# Swapping side chains on a minibinder for a general stress protein

Our target is the general stress protein FMN-binding split barrel domain-containing protein.

Here is the target sequence, which may be a single domain of that protein: MADDHLTATDAEQEFWKHLKSSNTGMLGIDTPGYHSQPMTAYREEETGTIWFFTRDDTDLARDIAKGGQSGMFTYGSKDQEVWACFHGTLSLHRDQAIIDKHWNPIVAAWYPDGKEDPHLTLIKFDGDDGRVWVSKKGAAGFFFEIAKANLTKTMPNVGGVADVDLG

And here is our starting design, a minibinder of 82 residues: SEETDRFIARVVAITEAELREFFRERPEVRIDPDANFLMGLHAEVMLAVVERYGIEDDEIILRIARGLKAVLEQLAREQQAQ

Predicted structure:
């Protein structure tokens, strides 16, 4: 059996790489009947933590405020090469360093009082385990992996699935 | 400046017209009035607008973003009134 070319490390790197270029995914509380919604993700670069700007008067924020919420973040990249599903823990924060780091004029439009807006709330997603699917569709990348495999007698790295632990 | 103000107004007006046509042609597509949904939709629209017009000035981006936020909120209200 040829070696698996999609390791957990490679899959995780593909996920973060694509998230950086297109950063909207689906976030929700992980309980039967709860629906996820689109949300814009901001990665904490040294951890598996993902931050979301929200308002404390939204249904999701109020439900997270009840405490102890398991969450799920799902993602499909713009080019459809990466799909992911991660379980984790949801909590609310107002960390000024995180606000300052990710503040931008698109986000600012939603907070009339700026960074001091009393309704500004961050959702923290502490990612645990998940699964990443990678499908390489670009012609040049496909041919490179075939050529590499022929020279090394290994399987081409054109995609796969891996279990990933962000925690 | 007056030139900048006119540019911003034009971008917002053109984008509003495109959004209204999109939703008019697709009445099955619902706009959730939830702020998190609207923020996500708004971010997608803004990224497309910034790329289309090559906008790099943060103050101009903010002003367009405020205008298009108001547009999306109004579209959501109009759908809820049906």
């Amino acid at each position: 059996m040829a070696d698996d070319h999609l390791t957990a490390t490679d899959a995780e790197q593909e996920f973060w790489k694509h998230l950086k270029s297109s950063n909207t995914g689906m976030l929700g509380i992980d309980t039967p009947g709860y629906h996820s919604q689109p949300m814009t993700a901001y990665r904490e670069e040294e951890t598996g933590t993902i931050w979301f700007f929200t308002r404390d008067d939204t249904d999701l924020a109020r439900d997270i405020a009840k405490g102890g919420q398991s969450g799920m973040f799902t993602y499909g990249s713009k080019d459809q090469e990466v799909w992911a599903c991660f379980h984790g823990t949801l909590s609310l924060h107002r960390d000024q360093a995180i606000i300052d780091k990710h503040w931008n004029p698109i986000v600012a439009a939603w907070y009339p009082d700026g960074k001091e807006d009393p309704h500004l709330t961050l959702i923290k997603f502490d990612g645990d385990d998940g699964r990443v699917w990678v499908s390489k569709k670009g012609a040049a990348g496909f041919f490179f992996e075939i050529a590499k495999a022929n020279l090394t007698k290994t399987m081409p790295n054109v995609g796969g699935v891996a279990d990933v632990d962000l925690g | 400046s007056e030139e900048t103000d006119r540019f911003i107004a034009r971008v917002v007006a053109i984008t509003e017209a495109e959004l209204r046509e999109f939703f008019r042609e697709r009445p099955e597509v619902r706009i959730d009035p939830d702020a998190n949904f609207l923020m996500g939709l708004h971010a997608e629209v803004m990224l497309a607008v910034v790329e289309r017009y090559g906008i790099e000035d943060d103050e101009i981006i903010l002003r367009i973003a405020r205008g298009l936020k108001a547009v999306l909120e109004q579209l959501a209200r109009e759908q809820q009134a049906q």

Everything we say about structures and binding comes from computed predictions, with nothing measured.

## Step 1: A43H and E73M

We begin with two swaps in the binder, A43H in helix 2 and E73M in helix 3, and together they are expected to enhance affinity greatly.

Ala43 only grazes the target's Thr40 and Ile106. Histidine reaches further, resting against Thr40 and forming a hydrogen bond to target Asn23. Glu73 hardly meets target Trp110, whereas methionine lays its flexible, nonpolar chain against it. Meanwhile, the binder's Met39 trades target Thr54 and Arg55 for the aromatic Phe53 and Tyr111.

A closer fit probably explains the gain, but we cannot divide the credit between the swaps. We keep both, and this design becomes the template, the best so far and the one we build on.

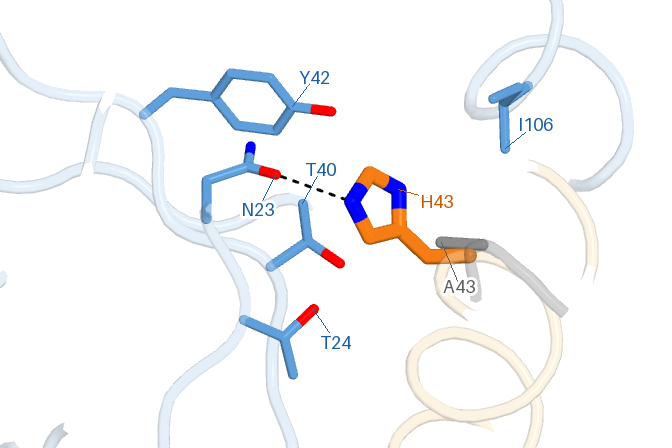
A43H, with the old side chain in gray, the new one in orange, and target residues Asn23, Thr24, Thr40, Tyr42 and Ile106 in blue. These views use one predicted model apiece and draw its polar contacts as dashes; the description keeps to bonds found in a majority of the models.

## Step 2: F37Y

Now take F37Y, in helix 2, a swap that is expected to enhance affinity.

The binder's phenylalanine lies against target Pro38, and tyrosine does the same. Aromatic rings pair well with proline, and the added hydroxyl leaves that pairing intact. It may suit a partly exposed position, but the contacts themselves don't explain the gain. Tyr37 joins the template.

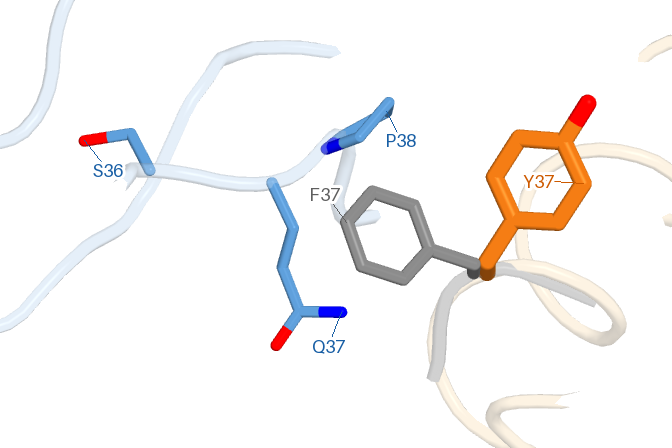
F37Y beside the target's Ser36, Gln37 and Pro38.

## Step 3: H42L

With H42L, further along helix 2, we expect a large reduction in affinity.

The binder's His42 both presses against target Trp110 and forms a hydrogen bond with it. Leucine still touches the tryptophan, but its side chain has no polar atom to offer. The binder's Met39 also slips away from target Phe53 and Tyr111, back to Thr54 and Arg55. So even beside a big aromatic residue, nonpolar contact seems insufficient, perhaps because the hydrogen bond helps position the helix. We keep His42.

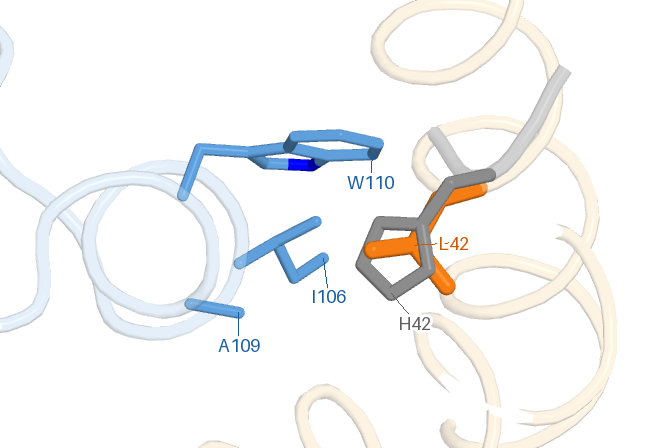
H42L with target residues Ile106, Ala109 and Trp110.

## Step 4: L62I and K69L

Let's move to helix 3 and pair L62I with K69L. The combination is expected to reduce affinity sharply.

The binder's Leu62 covers target Pro105, Ala108 and Ala109. Isoleucine, which branches closer to the backbone, no longer reaches Ala109. The binder's Lys69 lies along target Trp110 and donates a hydrogen bond to the backbone of Ala109, and leucine preserves only the tryptophan contact.

Elsewhere, binder Met39 exchanges target Phe53 for Thr54 and Arg55, and binder Asp34 comes near the similarly charged target Asp59. Both swaps loosen the hold on Ala109, a plausible cause of the loss, though we can't say which matters more. Neither goes forward.

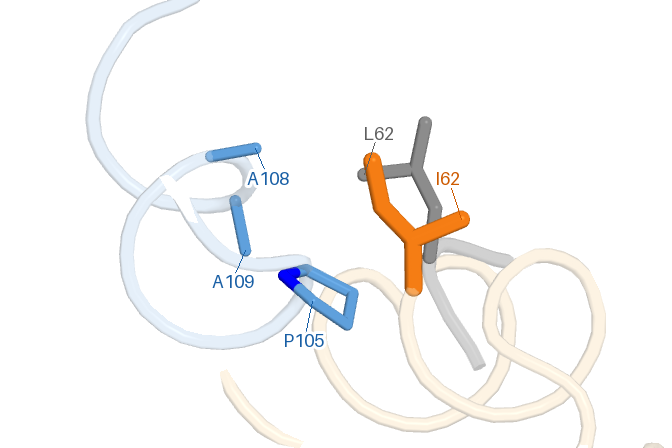
L62I next to the target's Pro105, Ala108 and Ala109.

## Step 5: M39L

What about M39L, in the binder's helix 2? This swap is expected to reduce affinity by a wide margin.

In the template, this methionine nestles among the target's Phe53, Trp110 and Tyr111. Leucine stays in touch with Trp110 alone, and binder Asp34 again approaches the negative charge of target Asp59. We often treat these two side chains as interchangeable, but methionine is longer and unbranched, and its sulfur interacts well with aromatic rings. That reach and flexibility appear to matter here, and the template retains Met39.

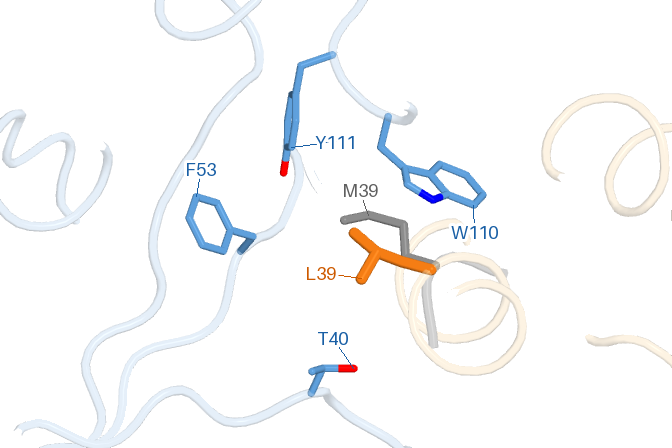
M39L among target residues Thr40, Phe53, Trp110 and Tyr111.

## Step 6: D34T

In the loop leading into helix 2 we try D34T, and the expected result is much lower affinity.

The binder's Asp34 makes a hydrogen bond to target Gln37, while threonine finds no lasting partner on the target. You might think that removing a negative charge in the neighborhood of target Asp59 would help. Any such relief seems to be outweighed by the lost bond, since a carboxylate is a good acceptor for a glutamine amide. Asp34 stays.

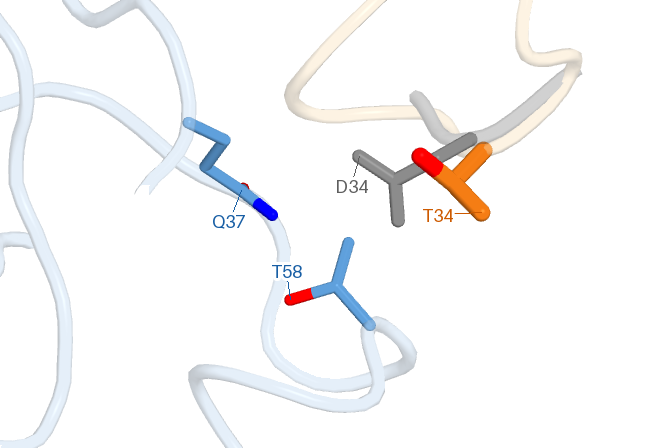
D34T with the target's Gln37 and Thr58.

## Step 7: A65E and K69Q

Back in helix 3, A65E and K69Q together are expected to reduce affinity greatly.

In the template, the small Ala65 just brushes target Pro105, Ile106 and Ala109, and Lys69 engages target Trp110 and the backbone of Ala109. The variant cannot be placed reliably on the target, so we have no new contacts to read. Glutamate may be too large and too charged for that nonpolar surface, or glutamine may be a poor substitute for lysine, but both ideas are conjecture. The template is unchanged.

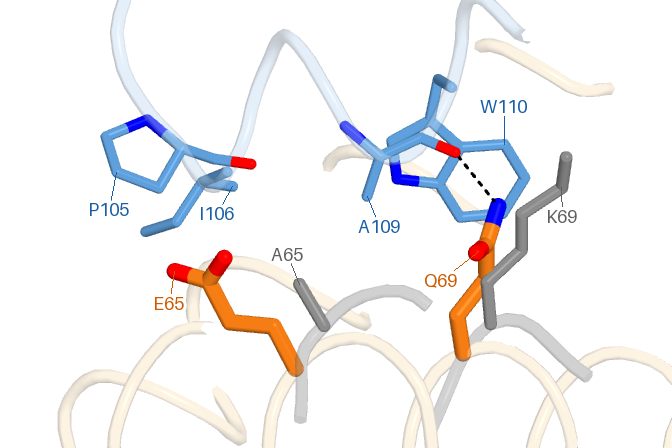
A65E and K69Q with target residues Pro105, Ile106, Ala109 and Trp110.

## Step 8: N36D and H42L

Here N36D is combined with H42L, both in helix 2, and a steep reduction in affinity is expected.

The binder's Asn36 sits against the target's Gln37, Met39 and Thr58, with hydrogen bonds to Thr54 and Thr58. Aspartate has nearly the same shape and keeps those bonds, but it adds a charge and loses touch with Gln37. Leu42 behaves as before: the hydrogen bond to target Trp110 disappears, and the binder's own Met39 leaves target Phe53 and Tyr111 for Thr54 and Arg55.

Remember that H42L is already very costly by itself, so we learn little about N36D. We take neither swap.

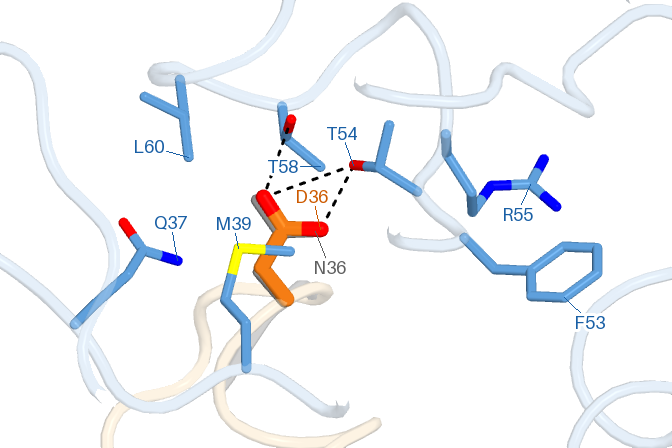
N36D surrounded by the target's Gln37, Met39, Phe53, Thr54, Arg55, Thr58 and Leu60.

## Step 9: G40W

G40W takes us from the smallest residue to the largest, in helix 2, and it is expected to enhance affinity.

The binder's Gly40 makes only glancing contact with target Thr40. Tryptophan spreads across the target's Thr24, Pro38 and Met39 and forms a hydrogen bond to Thr24. It probably fills space that glycine leaves empty, and replacing a glycine may steady the helix too.

The rest of the binder adjusts. Its Met39 picks up target Thr54, and its His43 gains target Ile106 while giving up the hydrogen bond to Asn23. Binder Asn36 loses contact with target Gln37, and binder Lys69 loses its bond to the backbone of target Ala109. On balance the trade is favorable, and Trp40 enters the template.

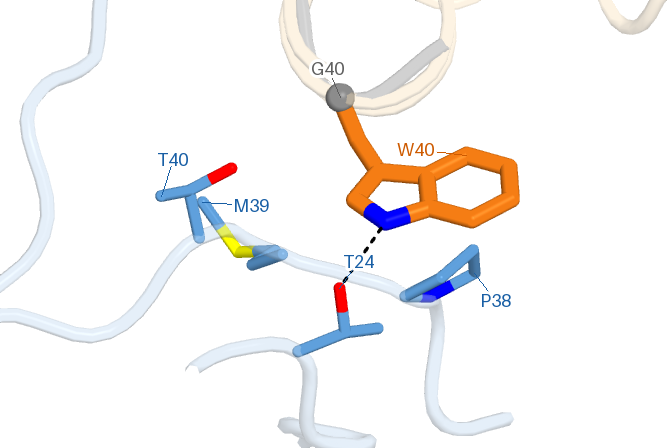
G40W with target residues Thr24, Pro38, Met39 and Thr40.

## Step 10: M46I

On this new template, the helix 2 swap M46I is expected to reduce affinity.

Methionine and isoleucine both lean on target Ile106, and in the variant the binder's Leu47 touches it as well. The contacts therefore don't account for the loss. One possibility is that a stiffer, branched side chain adapts less well to that surface. We stay with Met46.

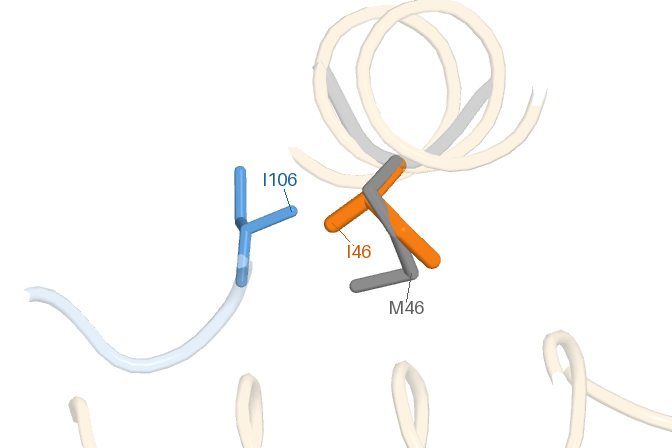
M46I beside the target's Ile106.

## Step 11: M46F

At the same position we try M46F, for which we expect a large drop in affinity.

Phenylalanine also meets target Ile106. Over in helix 3, binder Leu62 loses target Ala109, while binder Met73 regains a contact with target Trp110 that has faded in the template. Perhaps the rigid ring changes how the helices sit on the target. Taken with the isoleucine result, this suggests that position 46 benefits from a flexible, unbranched chain, and Met46 remains.

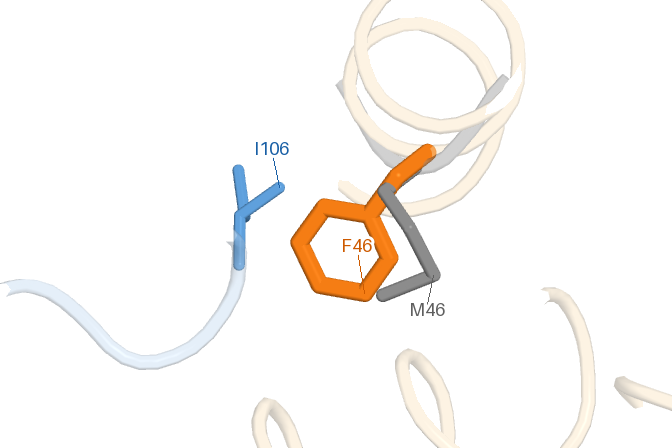
M46F with target residue Ile106.

## Step 12: K69E

Reversing a charge in helix 3 with K69E is expected to reduce affinity considerably more than a modest setback would: the loss is large.

Glutamate touches target Trp110, just as lysine does. Binder Leu62 again lets go of target Ala109, and binder Met73 settles against Trp110. Those shifts offer only a partial explanation. Chemically, a positive lysine is a better neighbor than a carboxylate for an electron-rich indole ring or a backbone carbonyl. That reading also fits the losses with leucine and glutamine here, although each of those comes with a second swap. We hold on to Lys69.

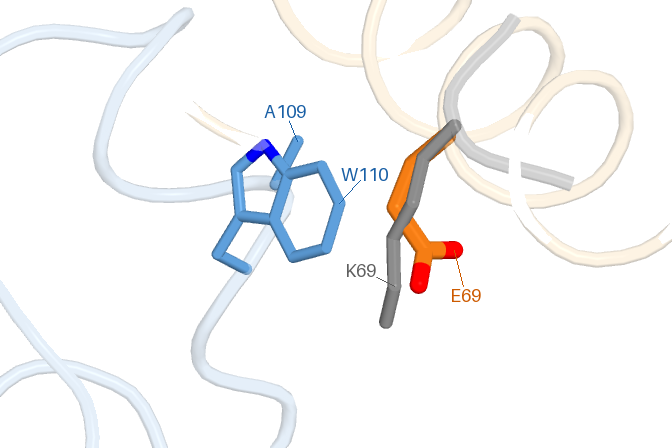
K69E alongside the target's Ala109 and Trp110.

## Step 13: Y37E

We return to helix 2 for Y37E, which is expected to reduce affinity.

The binder's tyrosine rests on target Pro38. Glutamate gives that up and forms a hydrogen bond to target Gln37, which binder Asp34 then no longer holds. Asp34 bonds instead to the backbone of target Asp59, close to that residue's negative charge. Binder Trp40 loses both its bond and its contact with target Thr24, although binder Lys69 recovers its bond to the backbone of target Ala109.

The new hydrogen bonds apparently don't repay the loss of the ring and the disturbance around it. The template keeps Tyr37.

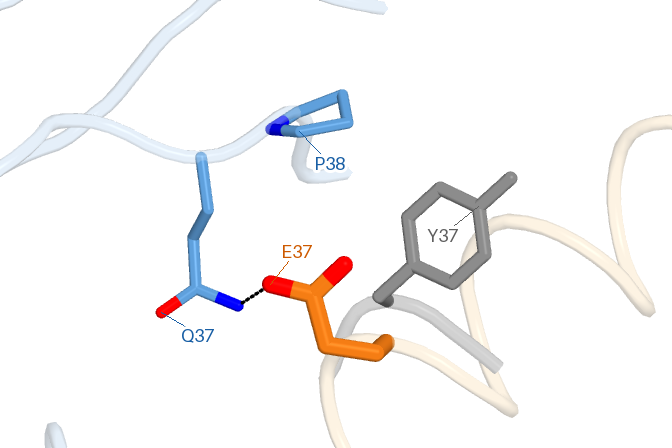
Y37E with target residues Gln37 and Pro38.

## Step 14: D34H

In the loop before helix 2, D34H is expected to lower affinity.

The hydrogen bond from binder Asp34 to target Gln37 goes, and histidine merely skims target Asp59. As with threonine, the likely cost is a lost bond with nothing solid to replace it. Asp34 is retained.

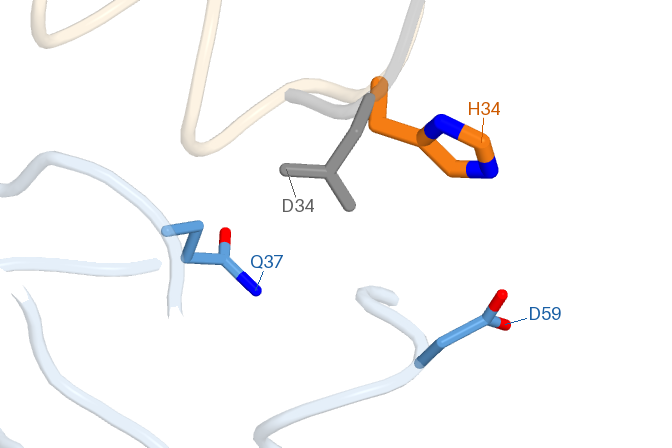
D34H near the target's Gln37 and Asp59.

## Step 15: E44S

Now consider E44S, in helix 2. We expect this swap to reduce affinity severely.

The binder's Glu44 makes a hydrogen bond to target Thr24, and serine may simply be too short to span that gap. But the prediction gives no dependable arrangement for this complex, so we can't tell what serine actually does. Glu44 stays in the template.

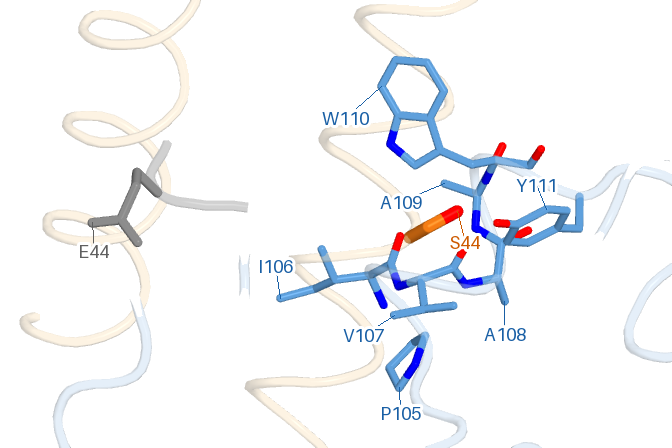
E44S, with the variant laid onto the earlier design's pose, and the target's Pro105, Ile106, Val107, Ala108, Ala109, Trp110 and Tyr111.

## What this target wants from a binder

Our best design carries F37Y, G40W, A43H and E73M, which together are expected to enhance affinity greatly over the start.

Here is its sequence: SEETDRFIARVVAITEAELREFFRERPEVRIDPDANYLMWLHHEVMLAVVERYGIEDDEIILRIARGLKAVLMQLAREQQAQ

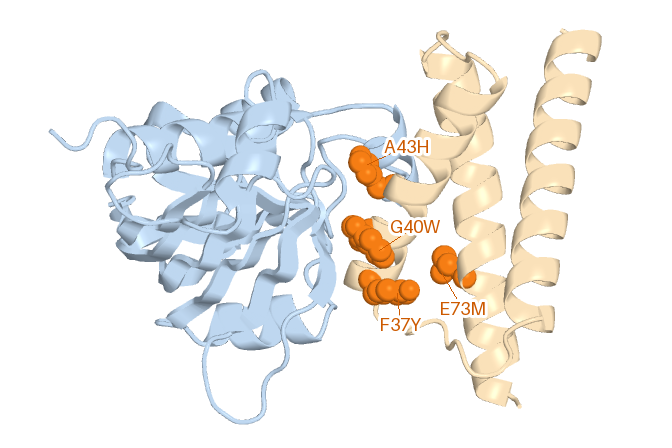
The whole final complex, with the target in pale blue, the binder in pale orange, and the side chains changed by F37Y, G40W, A43H and E73M as orange spheres.

This interface is predicted with confidence, and the binder's helix 2 carries much of it. There the predictions favor flexible methionines at position 39, among target Phe53, Trp110 and Tyr111, and at 46, against target Ile106. They favor aromatic rings around target Pro38, with tyrosine at binder position 37 and tryptophan at 40.

They also favor keeping particular polar partners: binder Asp34 for target Gln37, binder His42 for target Trp110, and binder Glu44 for target Thr24. Binder Asn36 bonds to target Thr54, though we never test it alone. The binder's His43 and Met73 are supported only as a pair, and of these only His43 keeps steady contact in the final complex, against target Thr40 and Ile106.

Helix 3 covers the target's Pro105, Ala108, Ala109 and Trp110, using Asp58, Ile61, Leu62, Arg66 and Lys69. The predictions favor the long, positive lysine at 69, while the case for leucine at 62 and a small residue at 65 rests on paired swaps.

What they disfavor is branched or rigid replacements for the helix 2 methionines, negative charge at binder positions 37 and 69, and giving up the hydrogen bonds at 34, 42 and 44, even when the new side chain still touches the target.